# Antibody side chains at the interface with human PPT2

The target was human lysosomal thioesterase PPT2: SYKPVIVVHGLFDSSYSFRHLLEYINETHPGTVVTVLDLFDGRESLRPLWEQVQGFREAVVPIMAKAPQGVHLICYSQGGLVCRALLSVMDDHNVDSFISLSSPQMGQYGDTDYLKWLFPTSMRSNLYRICYSPWGQEFSICNYWHDPHHDDLYLNASSFLALINGERDHPNATVWRKNFLRVGHLVLIGGPDDGVITPWQSSFFGFYDANETVLEMEEQLVYLRDSFGLKTLLARGAIVRCPMAGISHTAWHSNRTLYETCIEPWLS

The starting antibody Fv, numbered sequentially along each chain, was: VH: QVQLVQSGAEVKKPGSSVKVSCKASGGTFSSYAISWVRQAPGQGLEYLGYIIPIFGTTNYNEKFKGRVTITADKSTSTAYMELSSLRSEDTAVYYCARVGYDSRGYEPFDYWGQGTMVTVSS VL: DVVMTQSPLSLPVTLGQPASISCRSSQSLVYSDGNTYLYWFQQRPGQSPRRLIYKVSNRDSGVPDRFSGSGSGTDFTLKISRVEAEDVGVYYCMQGTHWPYTFGQGTKLEIK

Modelled complex:
């Protein structure tokens, strides 16, 4: 039988969005127990990410306890950050495949398609003014906003991303790294036509330098210092990179070719 | 230059509701938090809550939760505060205030509206 | 809620003399990012509040250099080195570290 699959949704999202993914899993892995977590839906997805991590942790514990052979995580968009933090804070997780589906793993710095209709002018150069404040850090988007032109503010103010990336000292950093390294595979999925994740290489732990030139995962300080285990995972052969062009942000979980190519092989 | 202009004074009966507006000009409305603070006659300042228009999210002081609603209309650059089930102790000047930024960093409440007197009497 | 306690509540001062206002919080105002979100506001008679000092000790643009802020942790002070007639009003401290954000009771500065 197949390991159970737990699905964690993204910003302004709900469990209904994954109905096609569920259908694909049922067709290729019949009998697989799939749970799409119905927490922090819609506007509740703007609550602080640490609050979301705690709530999702409470929901996954009984599922993992019933599956001693392990589980898989499929985590979409903002949900991929929730899942990574979950794997860091849980010393007893039994996750085999962590599938990160177009998630802003190194942060977000973009005038996103879903925000452009809210703002007729570019806001990415100005959003640091809200996000790097106590007010802003109460909201999930700001927990992973990463302005490459205000890196000192990011490092000082981020209550989530800078901590889970090991970019700021934290007494739990060693334990978090140890816990995260218990994962069997880290499957990174994303692509250049996403339209929301900016830069799209954030889904692969790439990100902008101060000149907005994208540095790939292996060029990032957090990788080079192995702050939370990326270098160790890569050396172990546990990181799978699955880029795919032609898929918009809302279509990752409803594209059959993407599922068959990037997700299906990891649902043992 | 940023300006916050509030709606005019209101006289209300107990049990009714009031909705005060705060129109922002001279800046990017949706990129900033708009806060609401009140001051009863002869009293100090009391924080009610805020909205971040870009995210559409609000946070309310627990003391007022259930009676206060803060909204924003991005098309008109206007924030609103509505207080329901009015009581005489809600008589106060209601201010909106902005969280903003300049070259020296993040600066909460850098601009305040002129205030709106709300009087609750029978 | 974090309680902000100001002292004194009424401060009559002779023109040209110094003034000092104390603000004490019931909890540390040092945030997880290492910053201390303590602010001072001035409210002149009949006017909206005006920010004077941000993050403990930083003067806002256009605030005279006779105003200074200091302190750390839970204890903070606003000083006016030489009080002028235009300084009449009520002064409030505010903390922005802990939700909900809270103000001190105010200190009324008067010329005697």
């Amino acid at each position: 039988s197949y390991k159970p699959v737990i699905v964690v949704h993204g910003l302004f999202d709900s469990s209904y969005s994954f109905r096609h993914l569920l259908e694909y899993i049922n067709e290729t892995h019949p009998g697989t127990v799939v749970t799409v977590l119905d927490l922090f839906d819609g506007r509740e997805s703007l609550r602080p990410l640490w609050e979301q991590v705690q709530g999702f942790r409470e929901a996954v514990v009984p599922i993992m306890a019933k599956a001693p052979q392990g589980v898989h995580l499929i985590c979409y968009s903002q949900g991929g950050l929730v899942c990574r933090a979950l794997l860091s804070v849980m010393d007893d997780h039994n996750v085999d495949s962590f599938i990160s589906l177009s998630s802003p793993q190194m942060g977000q710095y973009g005038d996103t398609d879903y925000l452009k209709w809210l703002f007729p002018t570019s806001m990415r150069s100005n959003l640091y003014r809200i996000c790097y404040s106590p007010w802003g850090q109460e909201f999930s988007i700001c927990n992973y906003w990463h302005d490459p032109h205000h890196d000192d503010l990011y490092l000082n103010a981020s209550s989530f991303l800078a901590l889970i990336n090991g970019e700021r000292d934290h007494p739990n950093a060693t334990v978090w790294r140890k816990n995260f390294l218990r994962v069997g595979h880290l499957v990174l999925i994303g692509g250049p036509d996403d339209g929301v994740i900016t830069p799209w290489q954030s889904s692969f732990f790439g990100f902008y330098d101060a000149n907005e030139t994208v540095l790939e995962m292996e060029e990032q300080l957090v990788y080079l210092r192995d702050s939370f285990g990326l270098k160790t995972l890569l050396a172990r052969g546990a990181i799978v990179r699955c880029p795919m062009a032609g898929i918009s942000h809302t279509a990752w979980h409803s594209n059959r070719t993407l599922y068959e190519t990037c997700i299906e092989p990891w649902l043992s | 230059q940023v300006q916050l202009v509030q709606s005019g004074a209101e006289v209300k009966k107990p049990g009714s509701s009031v909705k005060v507006s705060c129109k922002a000009s001279g800046g990017t409305f949706s990129s900033y938090a708009i806060s609401w603070v009140r001051q009863a006659p002869g009293q100090g300042l009391e924080y009610l809550g805020y909205i971040i228009p870009i995210f559409g999210t609000t946070n309310y002081n627990e003391k007022f939760k259930g009676r206060v609603t803060i909204t924003a209309d991005k098309s008109t650059s206007t924030a609103y505060m509505e207080l329901s089930s009015l009581r005489s102790e809600d008589t106060a000047v209601y201010y909106c205030a902005r969280v903003g930024y300049d070259s020296r960093g993040y600066e909460p409440f850098d601009y305040w509206g002129q205030g709106t007197m709300v009087t609750v009497s029978s | 809620d974090v309680v902000m306690t100001q002292s004194p509540l009424s401060l009559p001062v002779t023109l040209g003399q110094p003034a000092s206002i104390s603000c004490r919080s019931s909890q540390s105002l040092v945030y997880s990012d290492g910053n201390t979100y303590l602010y001072w506001f001035q409210q002149r008679p009949g006017q909206s509040p005006r920010r004077l000092i941000y993050k403990v000790s930083n003067r806002d643009s256009g605030v005279p250099d006779r105003f200074s802020g200091s302190g750390s942790g839970t204890d903070f002070t606003l000083k006016i080195s030489r009080v002028e007639a235009e300084d009449v009003g009520v002064y409030y401290c505010m903390q922005g570290t802990h939700w909900p954000y809270t103000f001190g009771q105010g200190t009324k500065l008067e010329i005697k």

All structures and binding outcomes here were computed predictions, and none was measured.

## Heavy-chain CDR-H2 and CDR-H3

The model indicated that heavy-chain Tyr50Trp and Thr58Ala strengthened the interface, and this variant became the baseline. The starting antibody had no reliably placed complex, so there were no earlier contacts to compare. The new tryptophan lay against target Trp135, Glu138 and Phe139, a largely aromatic patch, while the alanine made no lasting contact. Neither swap could be credited alone.

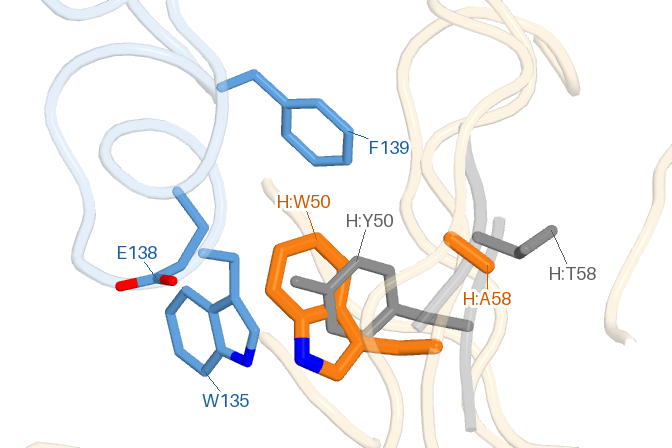
Heavy-chain Tyr50Trp and Thr58Ala, with old side chains in gray, new ones in orange, and target Trp135, Glu138 and Phe139 in blue. The close-ups each come from a single predicted structure, whose polar contacts are dashed; some don't hold up in repeat predictions, and the text doesn't count them.

Once heavy-chain Trp50Tyr and Glu107Tyr were made, the predicted interaction was greatly strengthened, and both were kept. The restored Tyr50 gave up target Glu138 but still met Trp135 and Phe139, and it added a hydrogen bond to the Trp135 backbone. Position 107 stayed off the target. Elsewhere, light-chain Trp99 reached target Glu138, and heavy-chain Lys74 bonded to the backbone of target Leu118. Tyrosine's pairing of a ring with a hydroxyl may have helped, although it had not sufficed in the starting antibody.

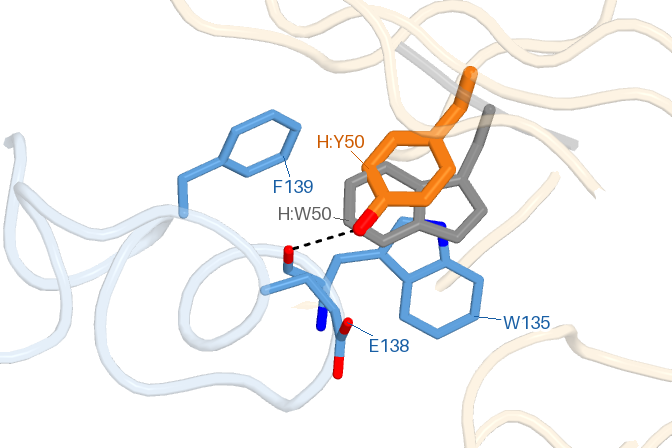
Heavy-chain Trp50Tyr beside target Trp135, Glu138 and Phe139.

The variant with heavy-chain Asn59Tyr, Arg104Tyr and Tyr107Glu was predicted to bind far less strongly than the baseline. Asn59 had hydrogen-bonded to target Arg47; tyrosine instead lay on Glu138 and Phe139 and bonded to the Glu138 backbone. Neither CDR-H3 position engaged the target before or after. Light-chain Trp99 lost target Glu138, and bonds to the backbone of target Leu118 and Asn156 disappeared, suggesting that the bulky ring shifted the fit.

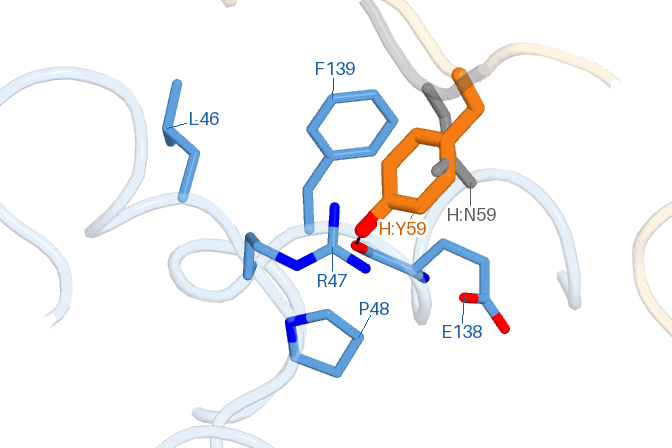
Heavy-chain Asn59Tyr with target Arg47, Pro48, Glu138 and Phe139.

With heavy-chain Val99Gly, Arg104Tyr and Tyr107Glu, the modelled complex seemed more tightly bound and became the baseline. Glycine gave up valine's contact with target Trp135, the tyrosine only grazed target Leu153, and position 107 remained uninvolved. These contacts did not explain the gain. Since the previous variant shared the swaps at 104 and 107, the difference between the two lay in keeping Asn59, introducing Gly99, or both.

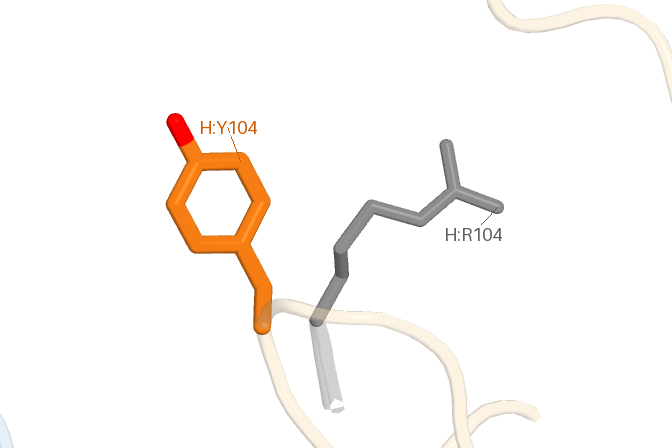
Heavy-chain Arg104Tyr, with no target residue near enough to draw.

## The heavy-chain and light-chain loops around target Trp135 and Asn156

In the model, heavy-chain Tyr50Ile, Phe55Val, Ala58Leu and Asn59Asp with light-chain Ser32Gly greatly weakened the interface, leaving no dependable binding arrangement. In the baseline, heavy-chain Tyr50 had held target Trp135 and Phe139, heavy-chain Phe55 had covered target Phe139, Ile141 and Cys142, and heavy-chain Asn59 had bonded to target Arg47. The other two positions had made only glancing contact. Stripping two rings from a hydrophobic patch was a plausible cause, though not an isolated one.

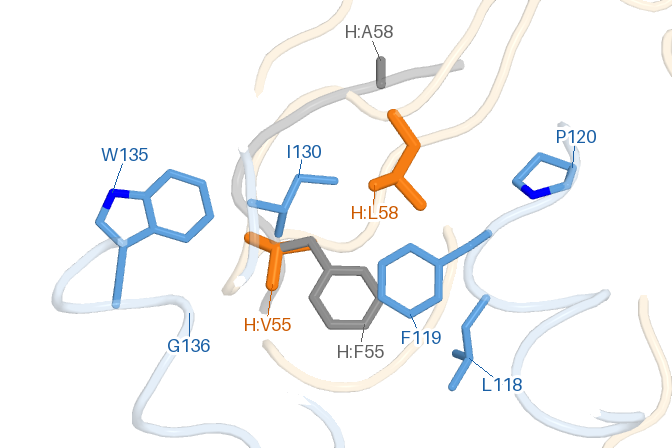
Heavy-chain Phe55Val and Ala58Leu, with the old binder laid onto the new pose, near target Leu118, Phe119, Ile130 and Trp135.

Once heavy-chain Gly99Val and light-chain Ser32Thr were made, the computed interaction was undermined. Valine regained its contact with target Trp135, and threonine skimmed target Asn156, Ala157 and Arg168 as serine had. An added contact thus came with a poorer result, perhaps because a branched side chain at heavy-chain 99 crowded the target tryptophan or constrained CDR-H3.

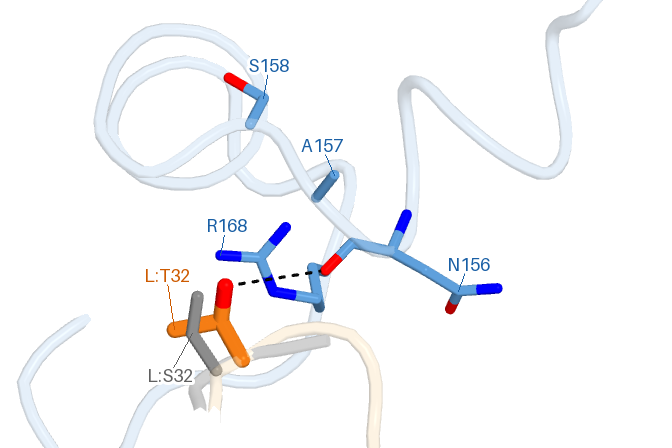
Light-chain Ser32Thr near target Asn156, Ala157, Ser158 and Arg168.

The heavy-chain Ala33Val and Gly99Val variant was expected to bind much less strongly than the baseline. Alanine had only brushed target Ile130 and Trp135, and glycine had made no stable contact. Both valines now pressed on Trp135, while heavy-chain Tyr106 and light-chain Tyr39 lost hold of it, the former gaining target Arg129. The added bulk probably displaced aromatic partners from the tryptophan.

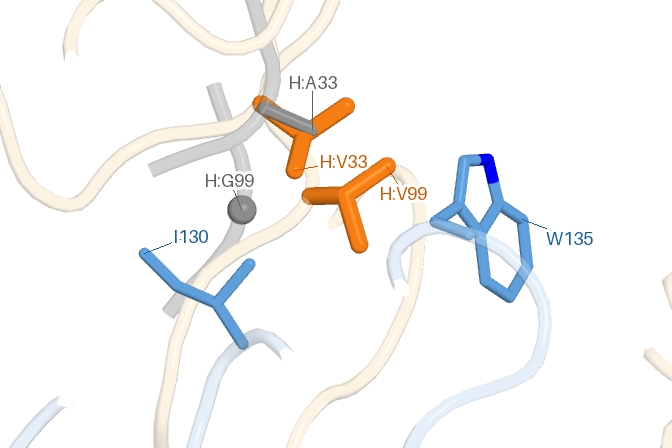
Heavy-chain Ala33Val and Gly99Val beside target Ile130 and Trp135.

With light-chain His98Gln, Trp99Phe and Tyr101Phe, the predicted complex seemed more loosely bound. Position 98 stayed clear of the target, and the smaller ring at 99 still met target Glu138. Lacking a hydroxyl, Phe101 traded a hydrogen bond to the backbone of target Pro134 for nonpolar contact with that residue, while staying on target Trp135. That tryptophan gained packing from heavy-chain Ala33 and Tyr47 but lost heavy-chain Tyr106 and light-chain Tyr39. No single swap could be blamed.

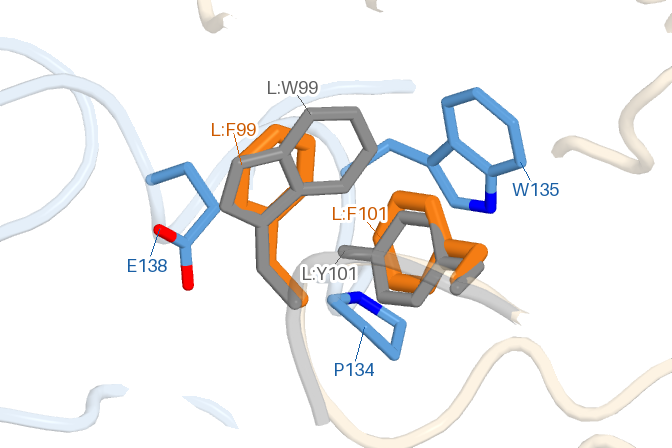
Light-chain Tyr101Phe and Trp99Phe with target Pro134, Trp135 and Glu138.

According to the model, heavy-chain Ser31Asp, Gly100Ser and Ser103Asp with light-chain His98Lys and Tyr101Phe strengthened the interface, and all were carried forward. Asp31 settled against target Met123, which serine had only grazed. Light-chain Phe101 again exchanged its hydrogen bond for packing on target Pro134, and the other swapped positions made no consistent contact. Light-chain Ser32 also recovered a bond to the backbone of target Asn156. Tyr101Phe had now appeared in both a loss and a gain, so the hydroxyl looked dispensable.

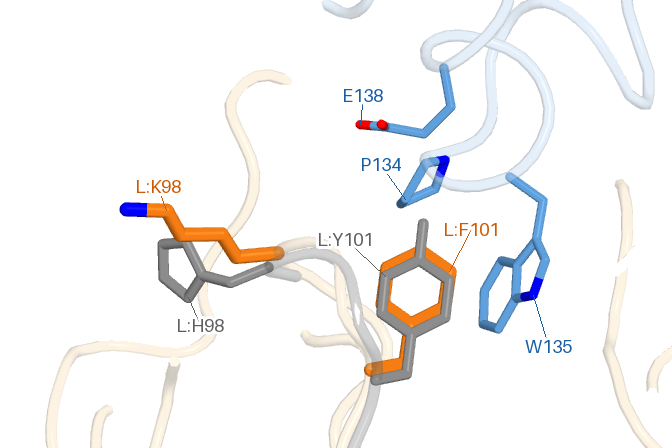
Light-chain Tyr101Phe and His98Lys with target Pro134, Trp135 and Glu138.

## CDR-H1 and CDR-L1

Once heavy-chain Ser30Leu, Asp31Tyr and Tyr101Trp and light-chain Ser32Gln and Asp33Leu were made, the predicted interaction stayed about level, and the baseline was retained. On the heavy chain, Leu30 newly brushed target Thr121, Tyr31 left target Met123 to hydrogen-bond with Thr121 and the Ser122 backbone, and Trp101 kept target Arg129 while exchanging Ile130 for Asn126.

Light-chain Gln32 traded the backbone bond to target Asn156 for a bond to Arg168 and nearby packing. Light-chain Leu33 kept its backbone bond to target Asn156 but moved its packing to Arg168. Losses elsewhere, including heavy-chain Ile54 on target Met123, may have offset the new contacts.

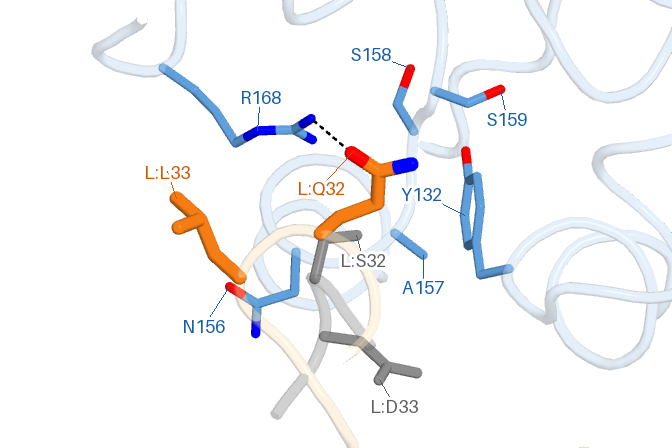
Light-chain Ser32Gln and Asp33Leu with target Asn156, Ala157, Ser158, Ser159 and Arg168.

The heavy-chain Ala33Ser and Asp103Ser variant appeared, in the model, to bind less strongly than the baseline. Ser33 lost alanine's light touch on target Ile130 and Trp135, while position 103, previously out of contact, skimmed target Tyr128 and Arg129. A hydroxyl may have suited the nonpolar surroundings of position 33 poorly, although that swap was not tested alone.

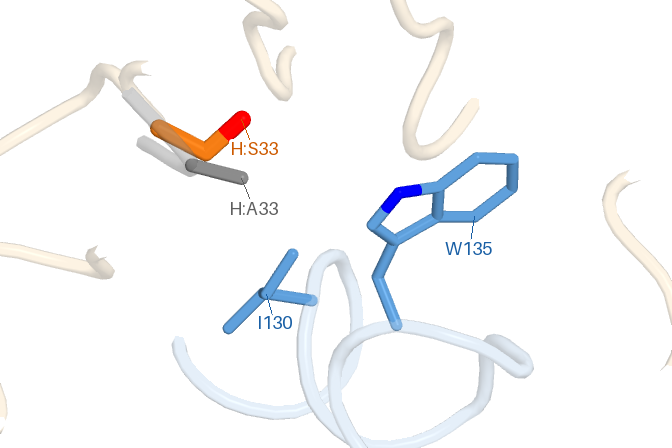
Heavy-chain Ala33Ser near target Ile130 and Trp135.

## CDR-H2 and its neighbours around target Glu138 and Phe139

With heavy-chain Tyr50His and Asp103Ser, the computed complex seemed far more loosely bound. Histidine kept tyrosine's bond to the backbone of target Trp135 and its contacts with Trp135 and Phe139, and even added Glu138. Position 103 remained off the target. The local contacts therefore hardly explained the drop. However, heavy-chain Tyr47 lost its hydrogen bond to target Trp135, so the smaller, more polar ring may have unsettled its neighbours.

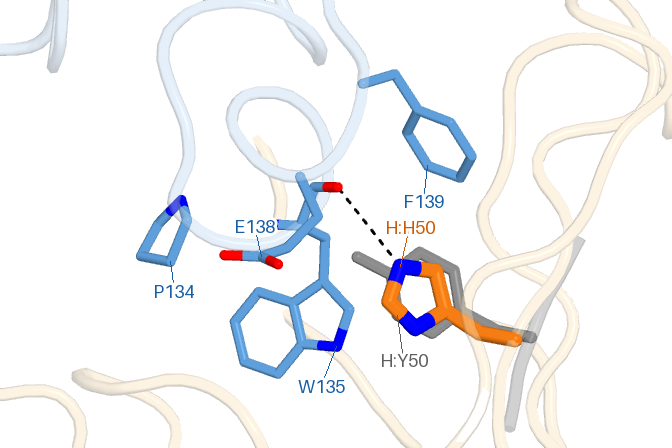
Heavy-chain Tyr50His with target Pro134, Trp135, Glu138 and Phe139.

The model indicated that heavy-chain Asn59Met with light-chain Tyr31Val, Asp33His and Trp99Leu sharply weakened the interface. Methionine still lay on target Glu138 and Phe139 but lacked asparagine's hydrogen bonds to Arg47 and Glu138. Valine lost tyrosine's contact with target Pro134, histidine touched target Asn156 without the former backbone bond, and leucine stayed on target Glu138. The losses on both chains probably added up.

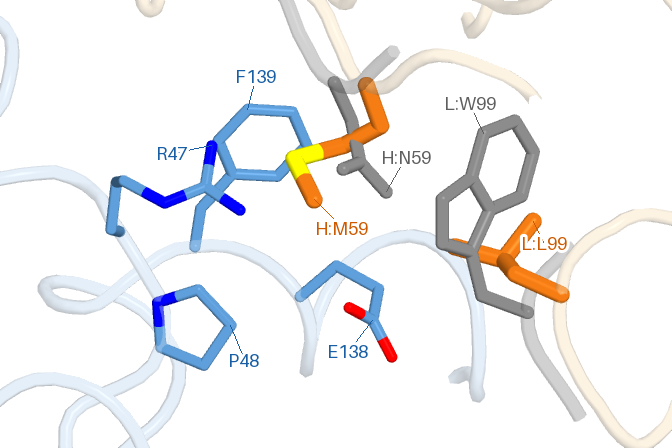
Heavy-chain Asn59Met and light-chain Trp99Leu with target Arg47, Pro48, Glu138 and Phe139.

Once heavy-chain Asn59Glu and Asp103Ser were made, the modelled interaction was undermined. Neutral asparagine had bonded to both target Arg47 and Glu138. Glutamate formed a salt bridge with the arginine but brought its negative charge close to Glu138, and that repulsion may have outweighed the bridge. Position 103 again made no lasting contact.

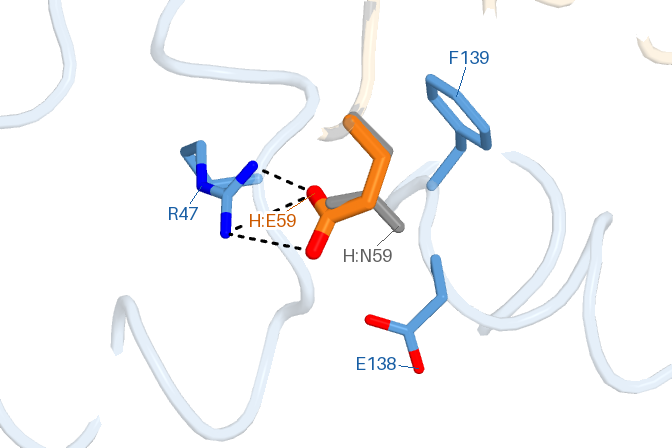
Heavy-chain Asn59Glu with target Arg47, Glu138 and Phe139.

The variant with heavy-chain Thr57Gly, Asn59Arg, Glu62Gln, Asp103Ser and Tyr104Thr was predicted to bind slightly more strongly and became the baseline. Arginine replaced asparagine's hydrogen bonds with salt bridges to target Glu51 and Glu138 and lay along Pro48 and Phe139, though near the positive Arg47. Glycine lost threonine's packing on target Arg43 and only brushed Leu46 and Phe139. The other positions stayed out of contact. The salt bridges may have narrowly outweighed these costs, but no variant isolated them.

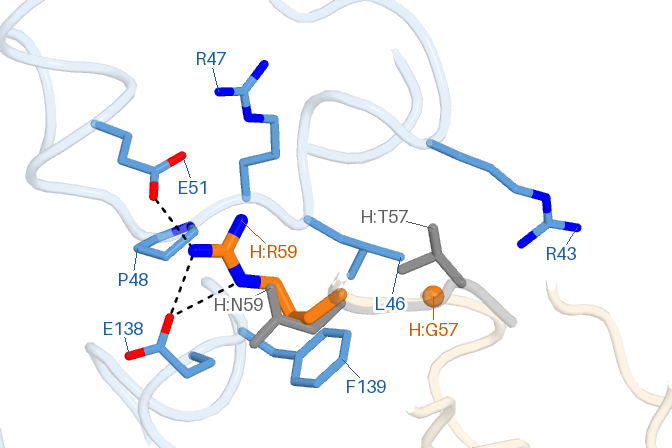
Heavy-chain Asn59Arg and Thr57Gly with target Arg43, Arg47, Glu51, Glu138 and Phe139.

With heavy-chain Ile52Phe, Gly56Gln and Pro108Leu, the modelled complex seemed slightly more loosely bound. Phenylalanine added target Trp135 and Gly136 to isoleucine's contacts with Ile130 and Phe139. Glutamine kept glycine's backbone bond to target Arg43, and leucine met target Trp135 as proline had. Meanwhile heavy-chain Tyr47 lost its bond to target Trp135 and heavy-chain Tyr101 lost target Ile130, consistent with mild crowding.

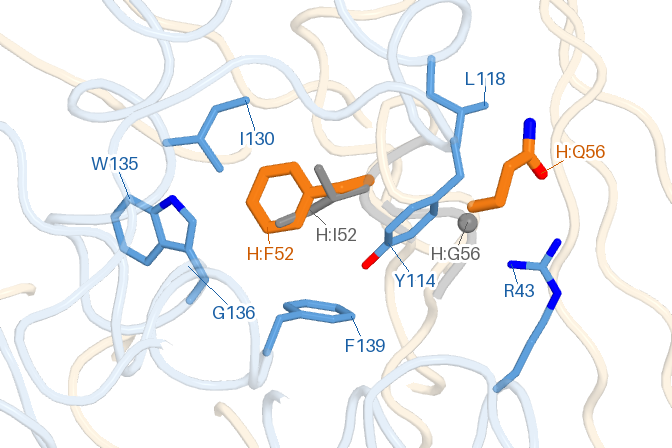
Heavy-chain Ile52Phe and Gly56Gln with target Arg43, Ile130, Trp135, Gly136 and Phe139.

In the model, heavy-chain Ile54Phe left the interface about as strong as before, and it was not adopted. Isoleucine had contacted target Leu115 and Met123; phenylalanine left Leu115 and spread across Phe119, Pro120, Met123 and Leu127. Heavy-chain Lys74 lost target Leu118. This hydrophobic patch apparently accepted either side chain without rewarding the wider coverage.

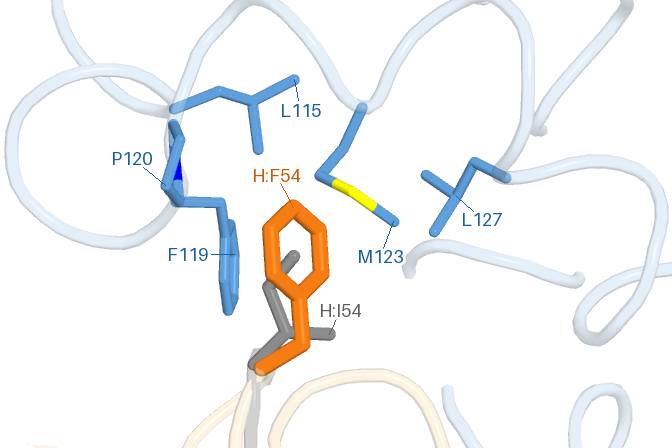
Heavy-chain Ile54Phe with target Leu115, Phe119, Pro120, Met123 and Leu127.

## The whole interface

The best design overall was: VH: QVQLVQSGAEVKKPGSSVKVSCKASGGTFSDYAISWVRQAPGQGLEYLGYIIPIFGGARYNQKFKGRVTITADKSTSTAYMELSSLRSEDTAVYYCARGSYDSTGYEPFDYWGQGTMVTVSS VL: DVVMTQSPLSLPVTLGQPASISCRSSQSLVYSDGNTYLYWFQQRPGQSPRRLIYKVSNRDSGVPDRFSGSGSGTDFTLKISRVEAEDVGVYYCMQGTKWPFTFGQGTKLEIK

It carried heavy-chain Ser31Asp, Thr57Gly, Thr58Ala, Asn59Arg, Glu62Gln, Val99Gly, Gly100Ser and Arg104Thr, with light-chain His98Lys and Tyr101Phe. Its interface was confidently modelled, and its predicted binding was far better than that of the starting antibody.

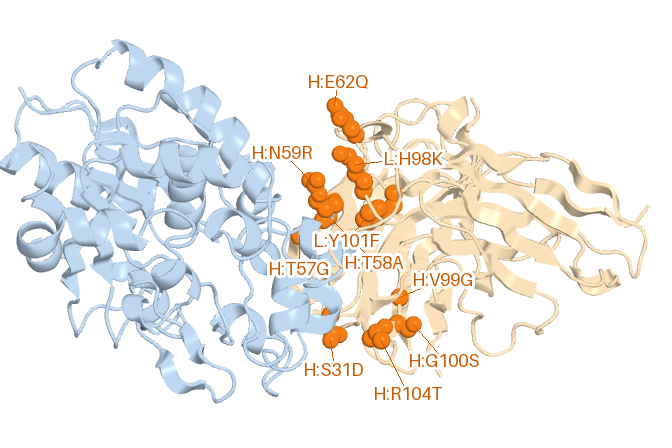
The final complex, with the target in pale blue, the binder in pale orange and side chains that differ from the start as orange spheres.

The predictions favored an uncrowded, largely aromatic pocket for target Trp135, formed by heavy-chain Tyr47, Tyr50, Tyr106 and Pro108 and light-chain Met94 and Phe101. Designs fared best with tyrosine at heavy-chain 50, alanine at 33 and glycine at 99. Beside the pocket, hydrophobic heavy-chain residues at 52, 54 and 55 covered the surface around target Met123, Ile130 and Phe139.

At heavy-chain 59, the predictions favored a hydrogen-bond donor suited to the mixed charges of target Arg47, Glu51 and Glu138, either asparagine or arginine. On the light chain, the favored designs kept aromatic Tyr31 on target Pro134 and Trp99 on target Glu138, with light-chain 32 and 33 bonding to the backbone of target Asn156.

The predictions disfavored variants with valine or serine at heavy-chain 33, valine at 99, histidine at 50, or tyrosine, methionine or an acid at 59, as well as those that replaced contacting rings with aliphatic side chains. Most of these swaps came in groups, so the individual preferences remained inferences, and extra contacts alone were a poor guide to predicted binding.